Q: One lysine, on a helix of the target, meets both a glutamate and an isoleucine of the starting binder. The target is a sigma24-like specialized sigma subunit of DNA-directed RNA polymerase, and the binder is a nanobody.

The target sequence is: MSLETEFLQQIEKHKGVIFKISKMYMDNKNDQEDLFQEIIYQAWKSYPSFQGKSLFSTWLYRVALNTSIVFLRSDKKKINTSDIELSTINKRVENNDVEQQQLELMYKAIQKLGAIDKALIFYYLEDYSGKEIAAQMGITEVNVRVKLTRAKQKLKTLINELITQQ

The starting nanobody is: EVQLVESGGGLVQPGGSLTLSCAASGSYFRYYSMAWYRQAPGKKRELVAEILTSESTIYMDSVKGRFTISRDNAKNSVYLQMNSLRAEDTAVYYCAADNEYIAPDDLYHWGQGTLVTVSS

Modelled complex:
């Protein structure tokens, strides 16, 4: 099995989470699609360096979140082409959860958070421990505890404001 | 590293107005969420208002409609416009900055505070 075929098979298993991350970081469909494609591109570029020292998902989420933070910081950029055929990756993901009004309000609230808070909330919702989040983000467990507590409080406030406006 | 200096505090009568300013030094101001906290004597420090890098704002309930937070990334500054001031708004007001990007050891940064006294 080629390196490219192996990579694409792994990406197909995780594309739903990559789309979730893209939706957390971008507030419109076109930007979400651009970020989704950028994440795949950056993961492919880094895949030869992935040595299996962690689960593929753990590595991929780090790449995805770091890519998203950089992408949010800069002006929108077109996705760079690479040796990988980006058009062969099915970017369409299962959308069953996005039909609920409360889920959409949660995403709208998350989209208002800063880039670090978005990542903290992602890991929290994926049931990562404070120690695991610290390792993933390269910050101390104390930083995780303080920042995550505040991020959850901000998210609650933002959700409540969106509900009240309905 | 960011350093924060507050100004604009003072004595004001109930119903009056003040504008607090916070000047940030250092690089990367645009990557920080900026906030105003306050601490009244004998009370815990509490969030008053926050403006995120997205420019979304968060206010505590008691100041909604009376206070407005804003930022000017070109001047590395954040402002708190305080209108319809009440005695319970009396506190030391602190500017705070939180790095919205991953940076090791980059915790909340605090100014030294500026006193606001609302008294008739």

How can a lysine suit such different partners?

A: Target Lys154 has a charged tip, which pairs with binder Glu50, and a hydrocarbon stem, which can support a nonpolar neighbour such as binder Ile58. All structures and binding effects here are computed predictions, not experimental measurements. Numbering runs sequentially along each chain and follows no antibody scheme. Each candidate is compared with the baseline, the best design so far.

Q: What does Glu100→Pro do in the binder's CDR3 loop?

A: It is predicted to weaken binding. Glu100 lies against target Gly114, and its backbone hydrogen-bonds to the backbone of target Ala115 and Ile116. The proline candidate has no reliably modelled binding position. Proline lacks an amide hydrogen and restricts the chain's shape, so it probably disrupts that pairing.

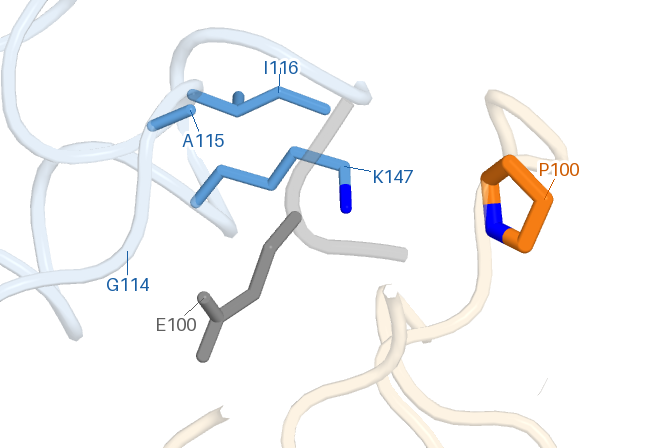
Glu100→Pro is overlaid on the earlier pose near target Gly114, Ala115 and Ile116, with the old side chain gray, the new one orange and target residues blue. Each close-up shows one of several predicted models, with close polar atoms joined by dashes; the text counts only contacts that most of the models share.

Q: And Tyr101→Trp, next along the loop?

A: That substitution is predicted to be harmful. Binder Tyr101 rests against target Ile69, Arg73 and Ala115, whereas with tryptophan the arrangement of the complex is uncertain. Both residues are aromatic, so the larger ring system may be a poorer fit.

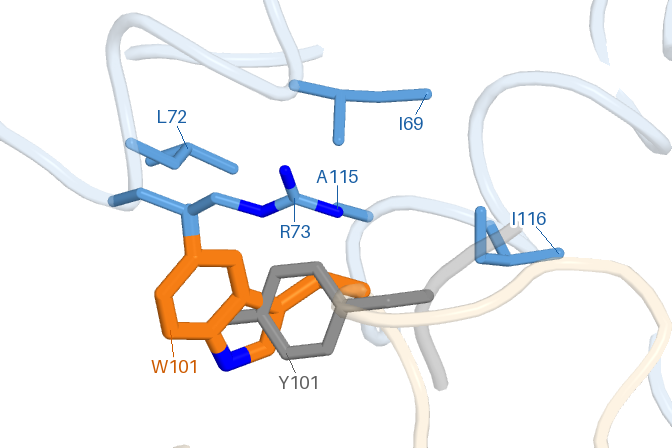
Tyr101→Trp is shown with target Ile69, Leu72, Arg73 and Ala115.

Q: How does Ile58→Gln fare in CDR2?

A: This candidate is predicted to bind more weakly. Binder Ile58 sits against target Lys154 and Thr157, and the glutamine version cannot be placed with confidence. A polar amide is presumably a worse partner for the carbon-rich parts of those side chains.

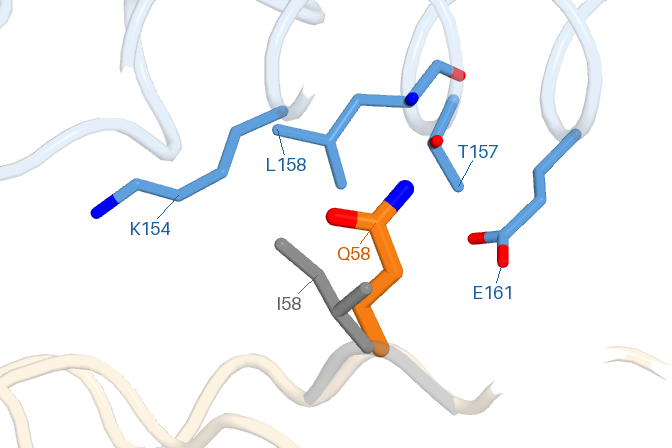
Ile58→Gln is overlaid on the earlier pose beside target Lys154, Thr157 and Leu158.

Q: What about Tyr108→Asp, toward the end of CDR3?

A: It is predicted to weaken binding. Binder Tyr108 both leans on target Arg150 and hydrogen-bonds to it, and no dependable complex emerges with aspartate. A negative charge near arginine sounds attractive, but aspartate probably lacks the reach and broad surface of the ring.

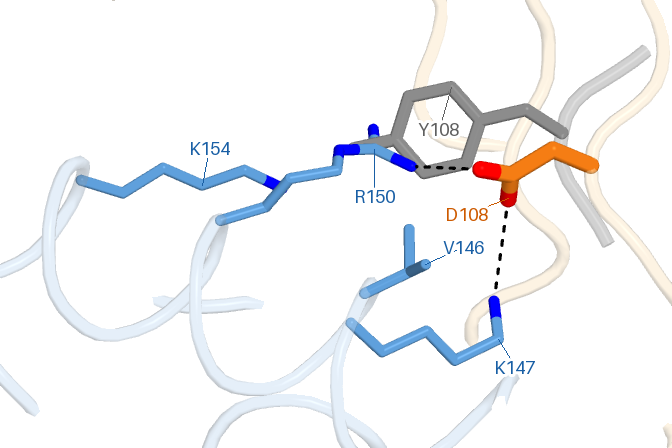
Tyr108→Asp appears with target Val146, Lys147, Arg150 and Lys154.

Q: Back in CDR2, what happens with Ile58→Asp?

A: The substitution is predicted to be harmful. Isoleucine's contacts with target Lys154 and Thr157 give way to an uncertain placement. Taken with the glutamine result, this suggests that nonpolar surface matters more here than a charge opposite to the lysine's.

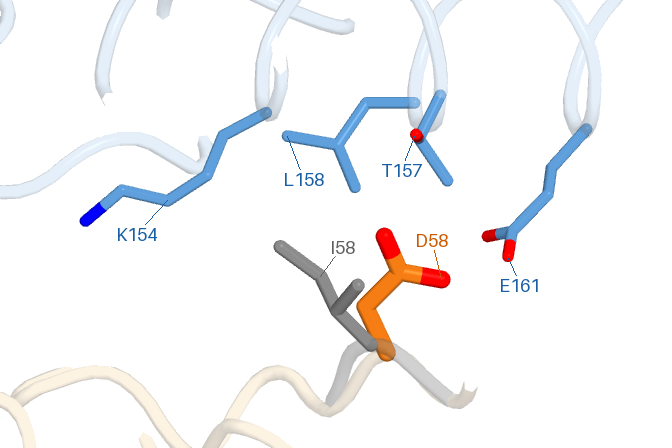
Ile58→Asp is overlaid on the earlier pose near target Lys154, Thr157 and Glu161.

Q: What is the effect of Asp98→Tyr in CDR3?

A: Weaker binding is predicted, so the starting design remains the baseline. Binder Asp98 forms a salt bridge with target Lys147 but also lies near the like-charged target Asp117. Tyrosine would remove both the attraction and the repulsion, and its complex is not modelled reliably. The lost charge or the added bulk could be responsible.

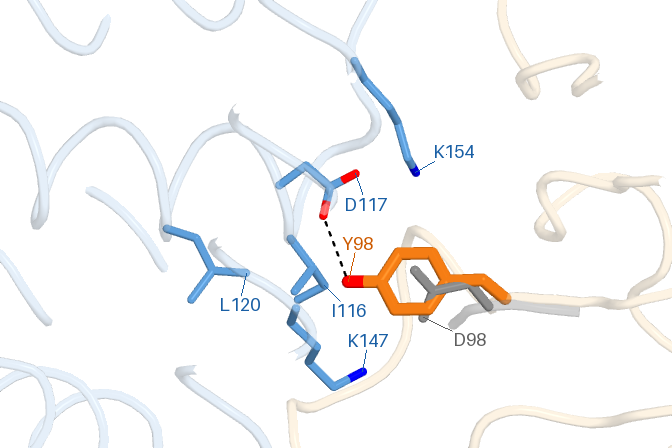
Asp98→Tyr is shown among target Ile116, Asp117, Leu120 and Lys147.

Q: And Ser56→Ala in CDR2?

A: It is predicted to strengthen binding greatly, and this candidate becomes the baseline. Alanine lies against target Lys112, just as serine does. The new contacts are elsewhere: binder Tyr101 reaches target Leu72, binder Ala103 meets target Ile116, and binder Asp105 hydrogen-bonds to the backbone of target Thr140. A methyl group may suit the lysine's stem better than a hydroxyl and help the nanobody settle, though the local contact alone does not explain so large a gain.

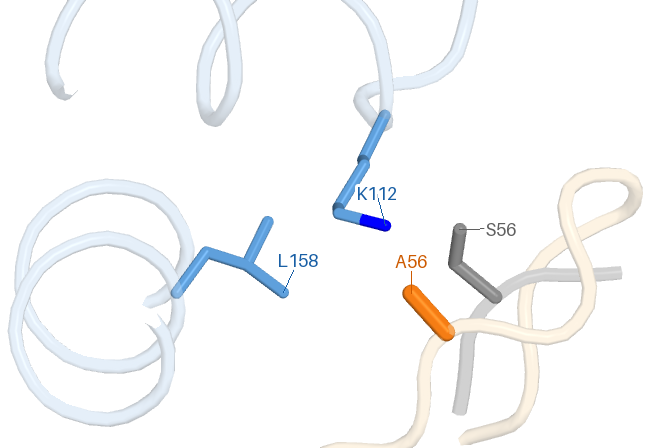
Ser56→Ala appears beside target Lys112 and Leu158.

Q: With Ala56 in place, what does Ile58→Tyr do?

A: This candidate is predicted to bind far more weakly. In the baseline, binder Ile58 rests on target Lys154, and with tyrosine there is no trustworthy binding position. The long, rigid ring may be too much for a spot that suits a compact aliphatic group.

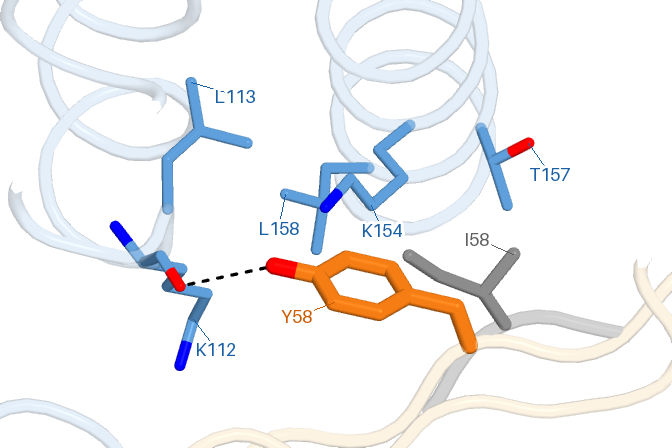
Ile58→Tyr is shown with target Leu113, Lys154, Thr157 and Leu158.

Q: How about Asp105→Leu in CDR3?

A: It is predicted to be very harmful. Binder Asp105 nestles against Ile139 and Thr140 in a target loop and hydrogen-bonds to Thr140 and nearby Asn143. The leucine candidate has no well-defined placement. Leucine branches much as aspartate does, but its side chain cannot form hydrogen bonds, which likely accounts for the loss.

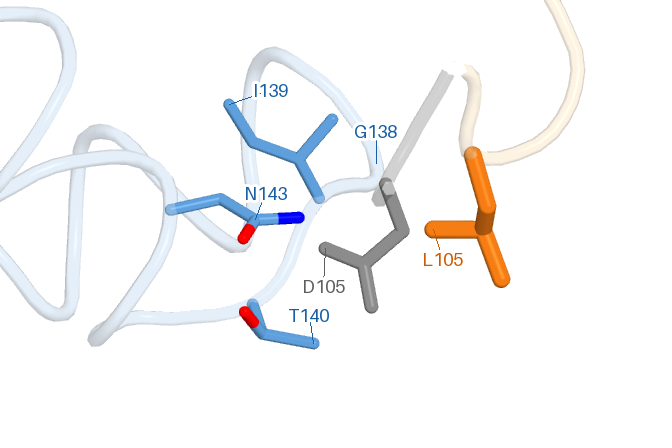
Asp105→Leu appears with target Ile139, Thr140 and Asn143.

Q: What comes of Leu52→Asp in CDR2?

A: Binding is predicted to weaken sharply. Binder Leu52 only grazes target Lys112 and Leu113 in the baseline, yet with aspartate the modelled complex becomes unreliable. Such light contacts do not explain the size of the effect. One possibility is the cost of partly burying a charge beside the target's leucine.

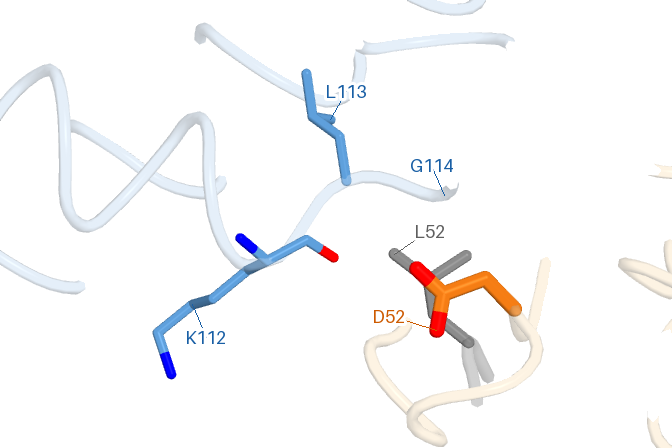
Leu52→Asp is shown near target Lys112, Leu113 and Gly114.

Q: What does Pro104→Ser do in CDR3?

A: It is predicted to be helpful, and it joins Ala56 in the baseline. Proline brushes target Ile139 and Lys147, and serine keeps those faint contacts while also brushing target Asn143. That small difference explains little. Removing proline's ring may instead let the loop sit more comfortably around binder Asp105.

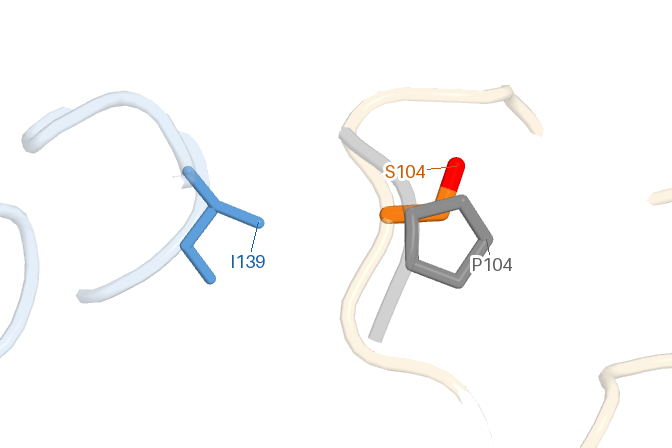
Pro104→Ser appears next to target Ile139.

Q: And Ser104→Asp at that same position?

A: It is predicted to be harmless but no better, so serine stays. Aspartate lightly touches target Ile139 and Lys147 and no longer reaches Asn143. That fits the idea that being free of proline matters more here than any particular contact.

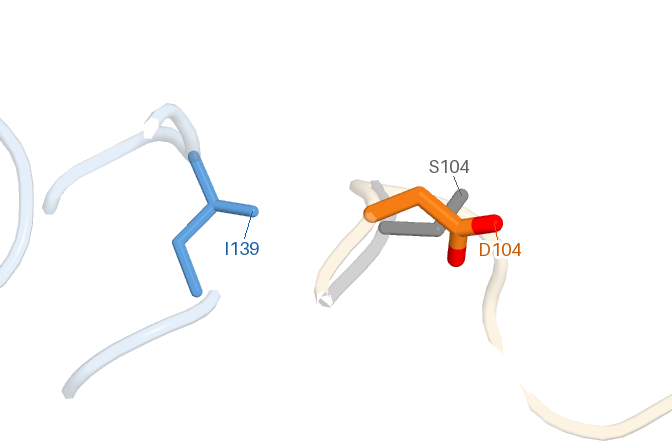
Ser104→Asp is shown beside target Ile139.

Q: How does Tyr101→Trp fare on the baseline carrying Ala56 and Ser104?

A: Here too it is predicted to weaken binding. This time tryptophan is modelled against the same target residues as tyrosine: Ile69, Leu72, Arg73 and Ala115. The contacts therefore do not explain the difference, but a loss in both backgrounds suggests that tyrosine's size or hydroxyl suits this patch better.

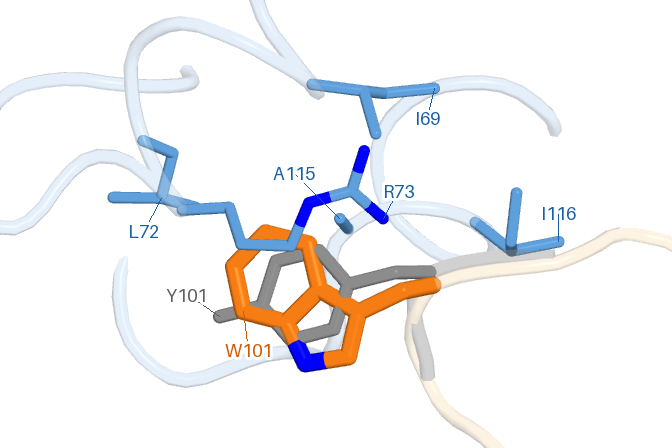
Tyr101→Trp appears among target Ile69, Leu72, Arg73 and Ala115.

Q: What about its CDR3 neighbour, Ile102→Val?

A: Predicted binding is essentially unchanged, and the baseline keeps isoleucine. Either side chain only skims target Ile116, so trimming a carbon probably removes little useful surface.

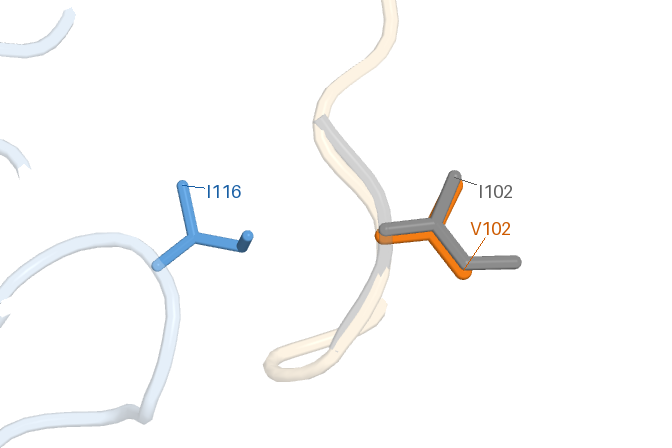
Ile102→Val is shown next to target Ile116.

Q: And Ile58→Leu in CDR2?

A: It is predicted to be harmless, with no clear gain, so Ile58 stays. Isoleucine contacts target Lys154, while leucine also reaches Thr157 and Leu158, and binder Asp98 regains its salt bridge with target Lys147. Extra contacts thus need not mean tighter predicted binding. Of the replacements at this position, only leucine is tolerated, which points to a need for a medium-sized aliphatic side chain.

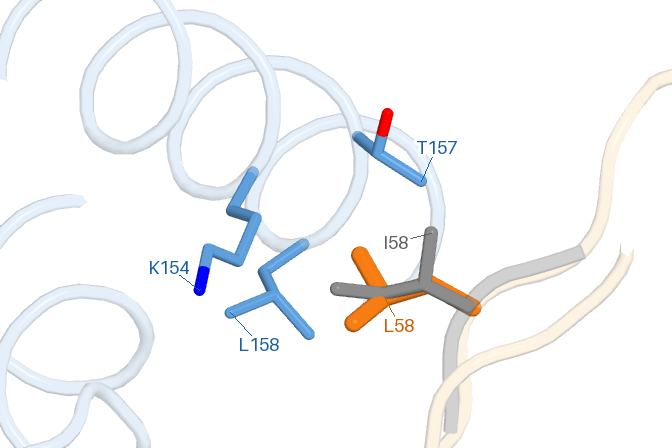
Ile58→Leu appears with target Lys154, Thr157 and Leu158.

Q: Which design comes out best overall?

A: It is the one carrying Ser56→Ala and Pro104→Ser. It is predicted to bind far more tightly than the start, and its interface is modelled with confidence.

Its sequence is: EVQLVESGGGLVQPGGSLTLSCAASGSYFRYYSMAWYRQAPGKKRELVAEILTSEATIYMDSVKGRFTISRDNAKNSVYLQMNSLRAEDTAVYYCAADNEYIASDDLYHWGQGTLVTVSS

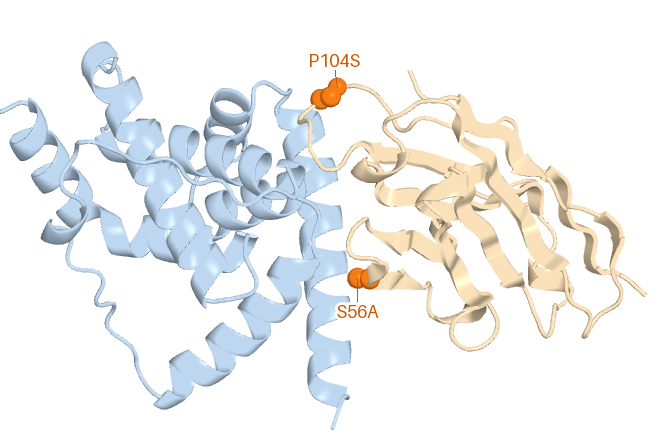
The whole complex is shown with the target pale blue, the binder pale orange, and the side chains from Ser56→Ala and Pro104→Ser as orange spheres.

Q: What does this target want from a binder?

A: In the binder's CDR2, the predictions favor a small alanine at 56 against target Lys112 and isoleucine or leucine at 58 against target Lys154. Alongside them, binder Glu50 pairs with Lys154 and binder Ser54 hydrogen-bonds to the backbone of Lys112, though no candidate varies either one.

In CDR3, they favor a backbone at 100 that can pair with target Ala115 and Ile116, and tyrosine at 101 on the patch around target Ile69, Leu72 and Arg73. They also favor serine or aspartate over proline at 104, aspartate at 105 for hydrogen bonds with target Thr140 and Asn143, and tyrosine at 108 along target Arg150. Position 102 accepts isoleucine or valine.

They disfavor proline at 100, tryptophan at 101, leucine at 105, tyrosine at 58 or 98, and glutamine at 58. Although the site is rich in lysine and arginine, aspartate at 52, 58 or 108 is predicted to weaken binding, so the predictions favor keeping well-fitted nonpolar or aromatic side chains there over adding negative charge.